Mutating a nanobody against the sulfur reduction protein DsrE

The surface that this nanobody covered on the sulfur reduction protein DsrE took in the N-terminus, the alanine-rich end of a helix, some neighboring strand residues and a loop carrying a glutamate and a tryptophan. All the structures and outcomes that follow were predicted by computer, and none was tested in the laboratory.

The target sequence was: MSDLKLVLHVSEADRWHAALGNLVNLTALDDVPDVRVVANGSAVYVLQGEHDQLSHMAKAAAKGVVFQVCQNSLKAHDIPEKALPEWAATVPNGVLALAEAQQGGFAYIKP

The nanobody started as: DVQLQASGGGSVQAGGSLRLSCVASQNVESFFWMGWYRQVPGSQRERVALIHKEDTRYAGSVEGRFTISRDNAKNSIYLQMNNLKPEDSAVYYCRAFSRGLYWGQGTQVTVSS

Folding the sequences together gives this model.
């Protein structure tokens, strides 16, 4: 496991294809970084139901990627927390979670 | 509301062994990834060992010396640390992930030459 720490910020639903490409490449490394994903804004809409992108997120989570979902964004989109998959965590405020990750040494990446 | 209680730290001479324990307030099978992290003063917290189901992962610096394991009956994970080196000296934290990211309090490991 690498000493590198990355936080990917996905704030728009149509950016998941790029973020997932990044996650596939990062999790395929011999020395996998500590990867966190913070979803806010319209990106949270994709984290429910059953579809191909969600299956790819589940594979990334199974490889140790931590998914954090902004509670304020879920409320704004009328999405209950129980609609999220088991591997997704919630945080009260996505912007604050990004700041806290960076204070913890995570490099900020916006796909 | 998840609580994690880490214990088992202490002082040992180089080459010695310690076993860390982390007891969860709920069934450890309900968590996704669990693991051990460590921190030296002035540095960031770093991953040591992770476990999810049968999948285990180790930092390169501890691979072959440390073993992470899970005991579902005791709601616990463990870190068996063998052949300890002075560079393993740190505060060790357990972490669990299940709809939230939860940390235990640290337990100090000190390895003297």
């Amino acid at each position: 496991m690498s000493d590198l720490k990355l936080v990917l910020h996905v704030s728009e639903a149509d950016r998941w294809h790029a973020a997932l490409g990044n996650l596939v490449n990062l999790t395929a490394l011999d020395d996998v970084p500590d990867v966190r994903v913070v979803a806010n804004g319209s990106a949270v809409y994709v984290l429910q139901g059953e579809h191909d992108q969600l299956s790819h997120m589940a594979k990334a989570a199974a490889k140790g990627v931590v998914f954090q979902v902004c509670q304020n964004s879920l409320k704004a989109h009328d999405i209950p927390e129980k609609a999220l998959p088991e591997w997704a965590a919630t945080v009260p405020n996505g912007v604050l979670a990004l700041a806290e990750a960076q204070q913890g040494g995570f490099a900020y990446i916006k796909p | 509301d998840v609580q994690l209680q880490a214990s088992g730290g202490g002082s040992v001479q180089a080459g010695g062994s310690l076993r860390l324990s982390c007891v969860a307030s709920q069934n450890v099978e309900s968590f996704f990834w669990m693991g051990w992290y460590r921190q030296v003063p002035g540095s960031q917290r770093e991953r040591v060992a992770l476990i999810h189901k049968e999948d285990t992962r180790y930092a390169g610096s501890v691979e072959g010396r440390f073993t992470i394991s899970r005991d579902n009956a005791k709601n616990s994970i463990y870190l068996q640390m063998n052949n300890l080196k002075p560079e393993d000296s740190a505060v060790y934290y357990c972490r669990a992930f299940s709809r939230g990211l939860y940390w235990g309090q640290g337990t100090q490991v000190t390895v003297s030459s």

A script chose the mutations, and each step was built on the running best and compared with it. Residues belong to the binder unless identified as the target's.

Step one made F32→V in CDR1, and predicted binding was weaker. The phenylalanine had rested on target A61, A62 and W87. Valine no longer reached target A62, and although H52 picked up that residue, W33 lost its hold on target A62 and K63. The ring probably spanned helix and loop better than a short branched side chain could.

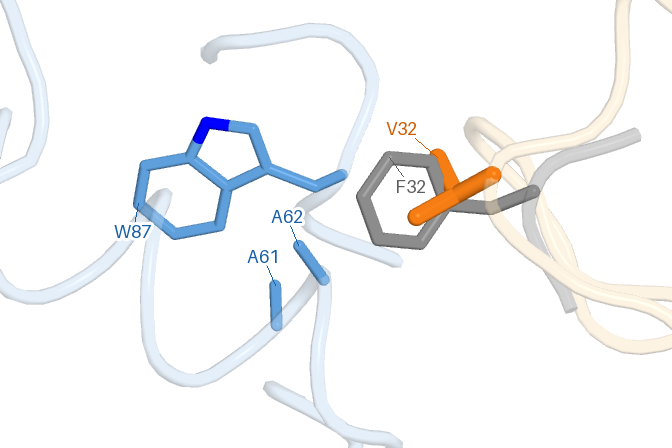
F32→V beside target A61, A62 and W87, with the old side chain in gray, the new one in orange and target residues in blue. The close-ups each come from a single predicted structure, whose polar contacts are dashed; the discussion ignores those that don't recur across predictions.

Step two tried F32→L, which came out far behind in the prediction. The nanobody could no longer be placed reliably on the target. Leucine is also hydrophobic, so the patch around target W87 seemed to need a particular shape as well.

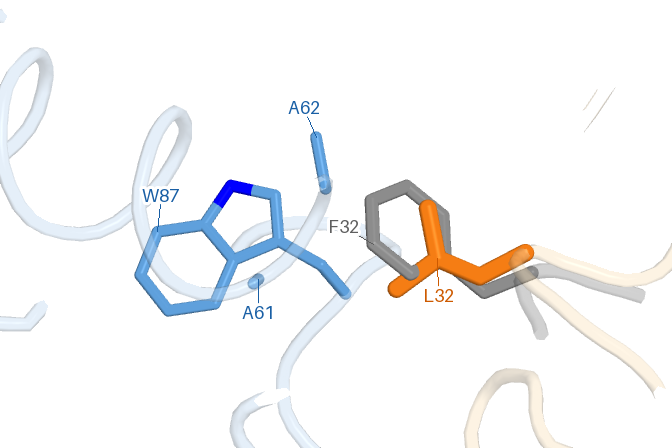
F32→L with target A61, A62 and W87.

With R57→E in CDR2, the predicted effect was strongly negative. Arginine had lain against target M1 and K63 and hydrogen-bonded to the lysine's backbone, while the variant had no dependable binding position. An acid near a lysine might look attractive, but the shorter glutamate may have put its charge where a nonpolar stretch of side chain was needed.

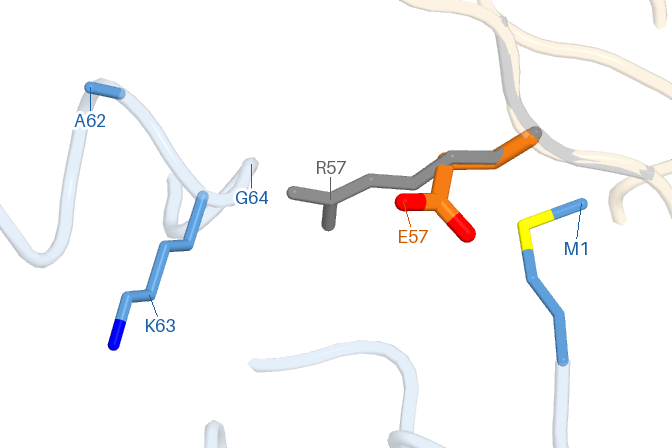
R57→E laid onto the earlier design's pose, with target M1, A62, K63 and G64.

Step four combined W33→I in CDR1 with G100→R and L101→I in CDR3. It came out ahead in the prediction and replaced the starting design as the running best. Isoleucine only grazed the helix end where tryptophan had packed and hydrogen-bonded, and neither new CDR3 residue held a steady contact. Elsewhere, F32 gained target E86 and H52 gained target A62, while F97 lost its packing on target V66. No single mutation could take the credit.

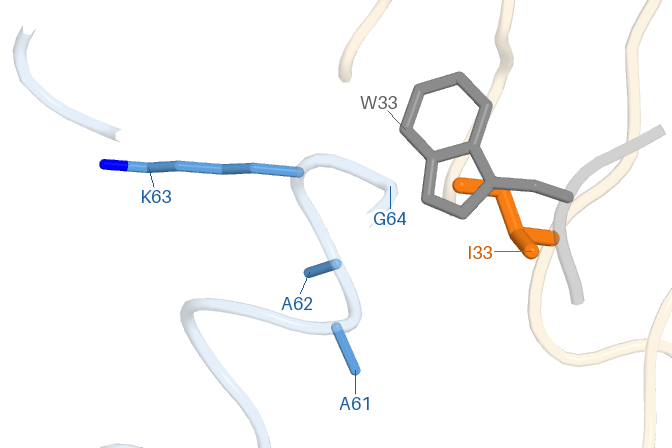
W33→I with target A61, A62, K63 and G64.

Next came F97→N in CDR3, and predicted binding was stronger, so it was carried forward. The ring had packed against target W87 and A89, whereas asparagine merely brushed target V66. However, I101 now settled on target A89, R47 formed a salt bridge with target D34, and Q44 hydrogen-bonded to the backbone of target Q103. Removing the bulky ring may have let the whole nanobody sit better.

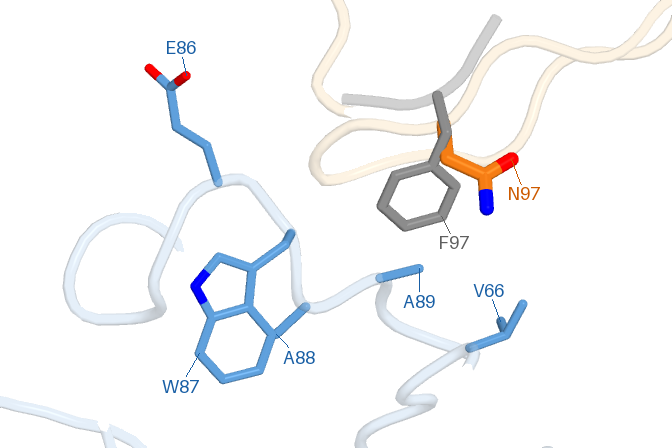
F97→N with target V66, W87 and A89.

Step six, R99→K in CDR3, left predicted binding about the same and was not kept. Lysine preserved the hydrogen bond to the backbone of target L84 and the packing on target E86, while a backbone-to-backbone bond moved from target E86 to T90. Either long, positive side chain apparently suited this acidic loop.

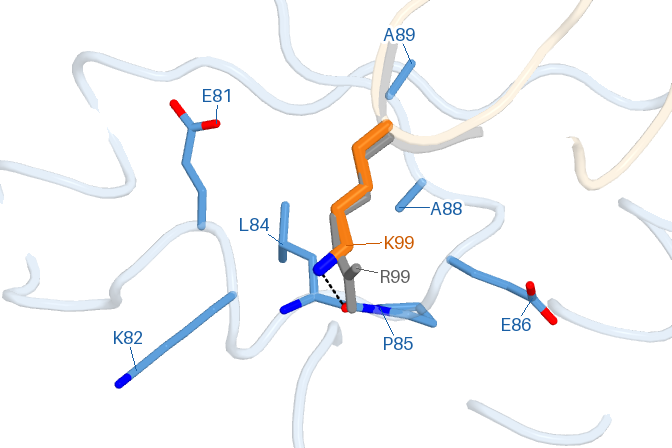
R99→K with target L84, P85, E86 and their neighbors.

The mutation F32→R was expected to reduce affinity sharply. Arginine stayed against target W87 and reached the backbone of target A58, but gave up both alanines that the ring had covered. R99 also shifted off target E86, and G60 lost a backbone bond to target M1. A flexible, charged group was probably a poor match for this nonpolar patch.

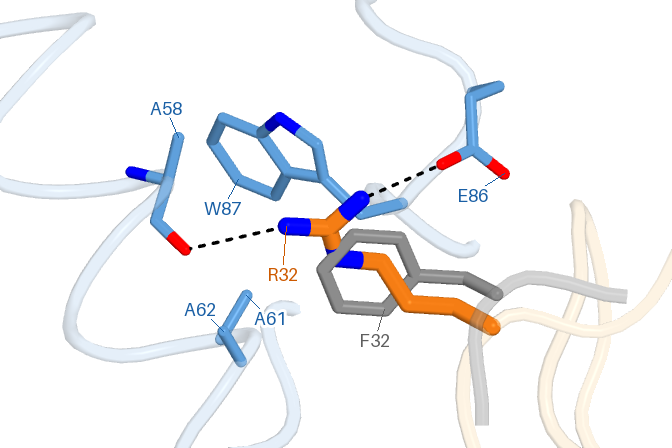
F32→R with target A58, A61, A62 and W87.

In step eight, R57→M came out level in the prediction, and arginine stayed. Methionine covered target M1 and K63 just as arginine had, without placing a positive charge beside the lysine. That suggested that the long aliphatic part of the side chain mattered more here than a positive tip.

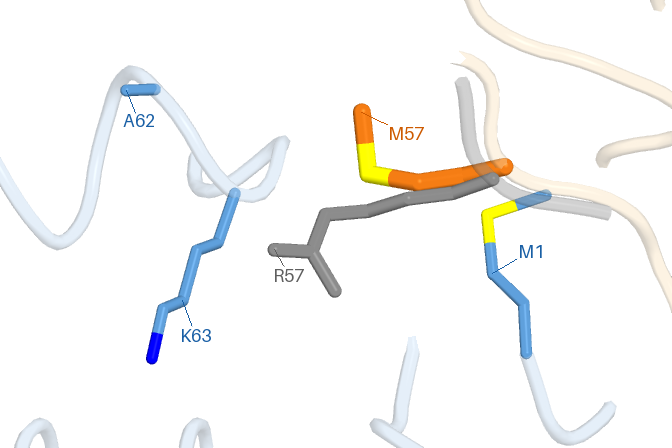
R57→M with target M1, A62 and K63.

Step nine made R95→Y at the base of CDR3. The predicted effect was positive, and this became the running best. Both side chains only skimmed target V66, so the contacts did not explain the gain.

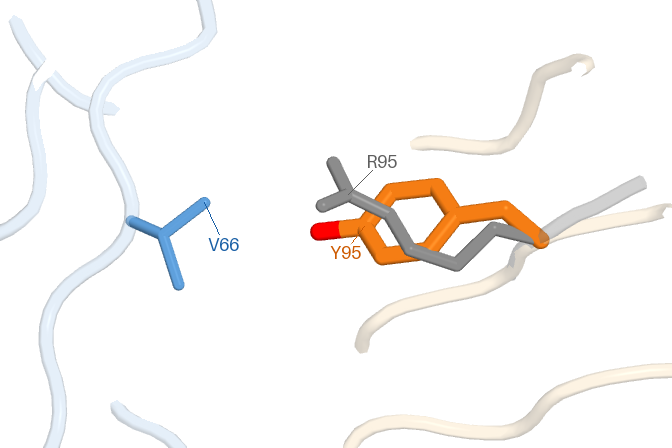
R95→Y with target V66.

Step ten brought together S30→T, L50→F and R99→K, and the design came out behind in the prediction. Position 30 in CDR1 still hardly met target E86. The larger F50 in CDR2 spread from target M1 onto target K63 and G64, and K99 added a hydrogen bond to the backbone of target K82 while losing the one to target T90. Touching more of the target had not made a better design.

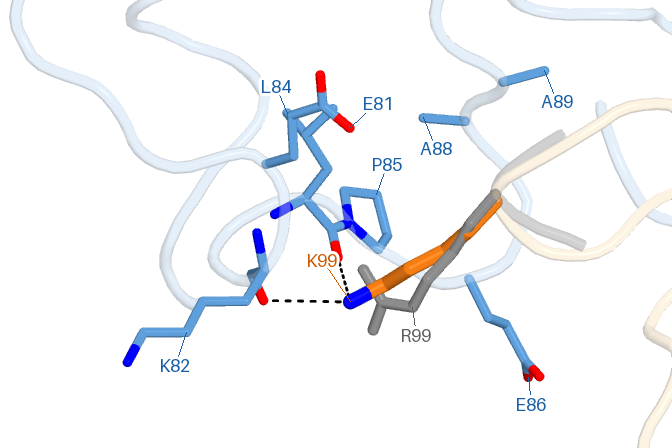
R99→K with target K82, L84 and E86.

For H52→V, Y58→W and R99→Q together, predicted binding was much weaker. Valine still sat on target A62, and glutamine reproduced the contacts of R99, but W58 lost the backbone pairing between CDR2 and target M1. R100 also lost its hydrogen bond to target T90. A new salt bridge from K53 to target E86, and the parting of E46 from the like-charged target D3, did not compensate. The lost bonds may have mattered, though no mutation was isolated.

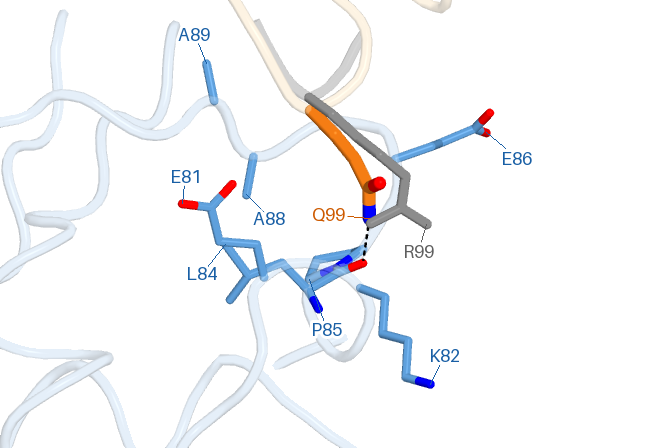
R99→Q with target L84, P85 and E86.

Step twelve introduced F32→L, L50→I and R99→T, with a strongly negative predicted effect. No reliable arrangement emerged to replace the old contacts with the target's helix end, N-terminus and acidic loop. F32→L had done similar damage alone, which made it the likeliest cause without clearing the other two.

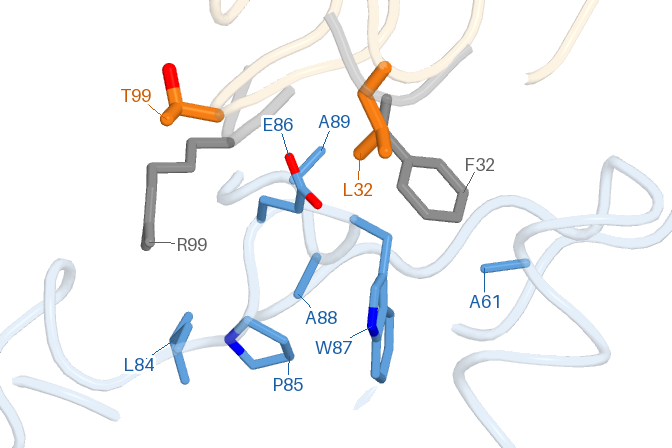
R99→T and F32→L laid onto the earlier design's pose, with target A61, L84, E86 and W87.

The combination of Y58→R, N97→D and R99→Y came out far behind in the prediction. Y58 and R99 had both hydrogen-bonded to the target's backbone, while N97 had made only light contact. The variant's placement was too uncertain to show new contacts or to assign blame.

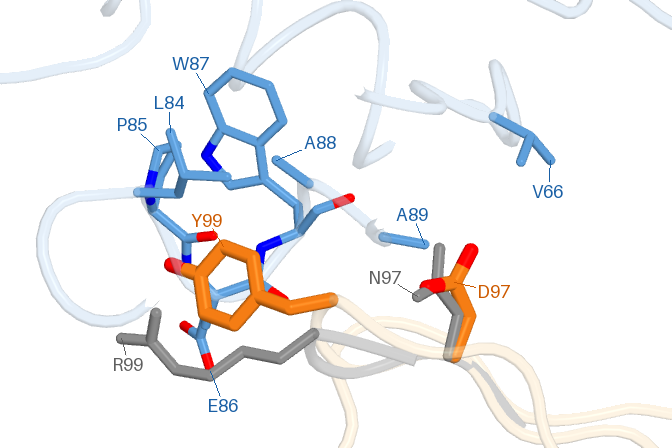
R99→Y and N97→D laid onto the earlier design's pose, with target V66, L84, E86 and W87.

Step fourteen made S30→T alone, and predicted binding was essentially unchanged, so serine remained. Both residues sat at the rim, scarcely reaching target E86. Since R99→K had also been neutral, on an earlier design, suspicion for step ten fell on L50→F, whose ring may have crowded the site.

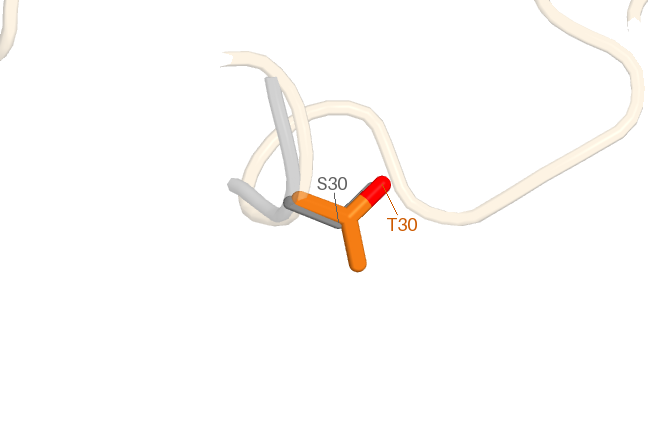
S30→T, with no target residue close enough to be drawn.

With Y95→F, the predicted effect was neutral, and tyrosine was retained. The glancing contact with target V66 persisted, and the hydroxyl appeared dispensable. The earlier gain at this position may therefore have come from adding a ring or from removing arginine's charge.

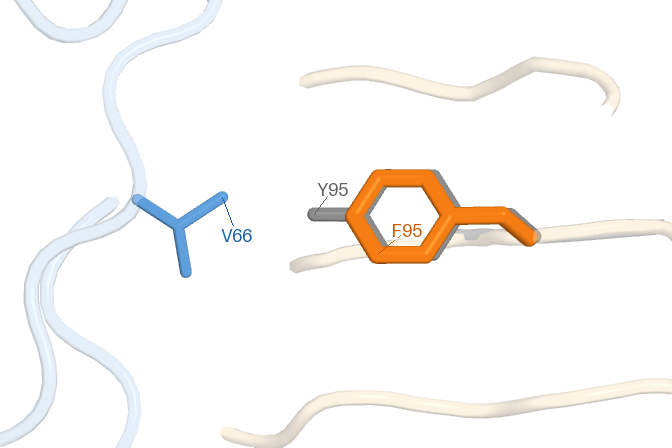
Y95→F with target V66.

Step sixteen joined Y58→F, N97→R and R99→K, and was expected to reduce affinity greatly. F58 and K99 kept the contacts of their predecessors. R97 pressed onto target V66 and hydrogen-bonded to the backbone of target A61 and V65. Despite those new bonds, a large charged residue at 97 was a plausible culprit, although it was never tried alone.

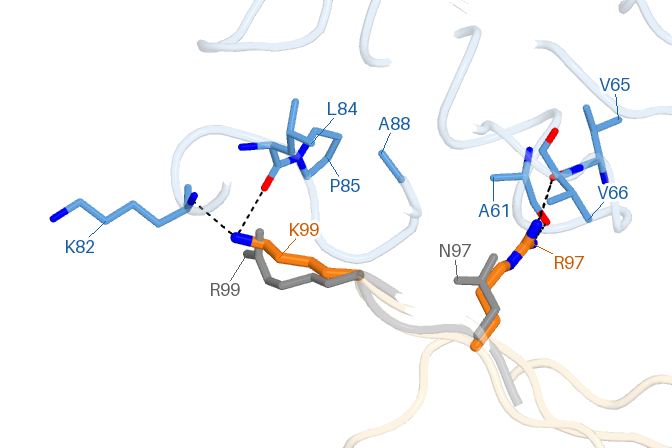
R99→K and N97→R with target A61, V65, V66 and L84.

After F32→R, I33→A and A59→F, predicted binding was far weaker. The nanobody found no convincing position on the target. I33 and A59 had made only faint contacts, whereas F32 had bridged helix and loop, and the earlier result for F32→R suggested that this mutation could account for much of the loss.

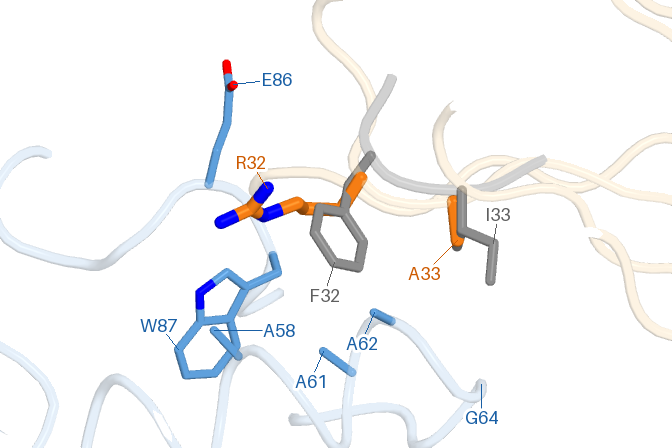
F32→R and I33→A laid onto the earlier design's pose, with target A61, A62, G64 and W87.

Step eighteen, N97→L, was roughly a tie in the prediction and was not adopted. Leucine packed against target V66, W87 and A89, which asparagine had only brushed. The earlier benefit of replacing F97 thus probably owed more to losing the ring than to gaining a polar group.

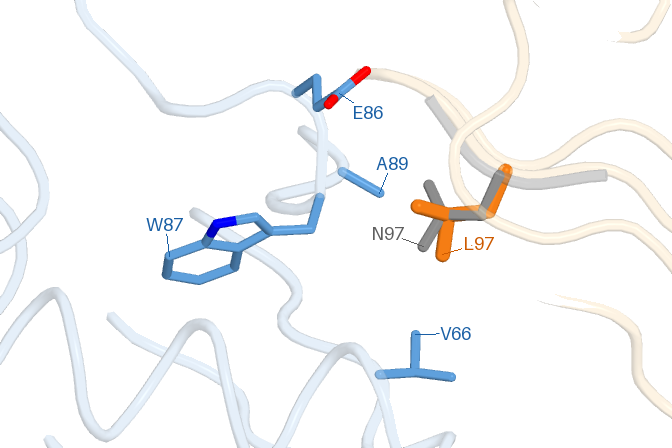
N97→L with target V66, W87 and A89.

The best design overall was the one from step nine, carrying W33→I, R95→Y, F97→N, G100→R and L101→I. Its predicted binding was far stronger than that of the start, and its interface was modelled with confidence.

Its sequence was: DVQLQASGGGSVQAGGSLRLSCVASQNVESFFIMGWYRQVPGSQRERVALIHKEDTRYAGSVEGRFTISRDNAKNSIYLQMNNLKPEDSAVYYCYANSRRIYWGQGTQVTVSS

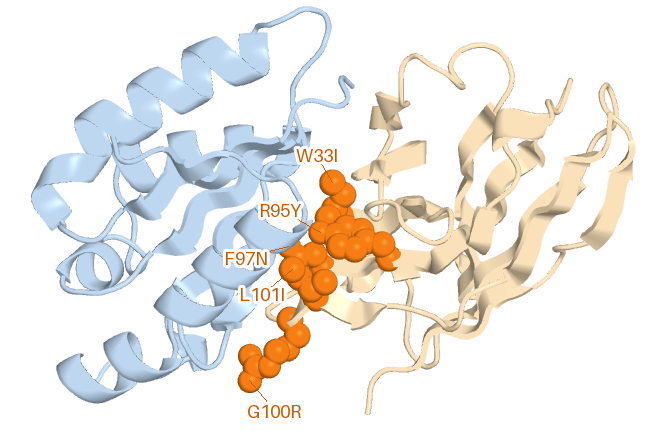
The whole final complex, with the target in pale blue, the binder in pale orange and the side chains that differ from the start as orange spheres.

So what did this target want from a binder? The predictions favored phenylalanine at 32, lying across target A61, A62, E86 and W87, with H52 alongside on target A62. Around target M1, they favored leucine at 50, a long side chain such as arginine or methionine at 57, and an intact backbone bond from 58. The framework also took part, though it was never varied: R47 paired with target D34, R45 bonded to target K5, and Q44 met target Q103 and G104.

In CDR3, the predictions favored an aromatic ring at 95, a medium-sized neutral residue at 97, and arginine or lysine at 99 against target L84 and E86. I33, R100 and I101 were favored as a set, with R100 ending up paired with target E81 and I101 resting on target V66 and A89. The predictions argued against valine, leucine or arginine at 32, glutamate at 57 and phenylalanine at 97. Less certainly, because these came only in combinations, they also argued against a ring at 50 and a charge at 97.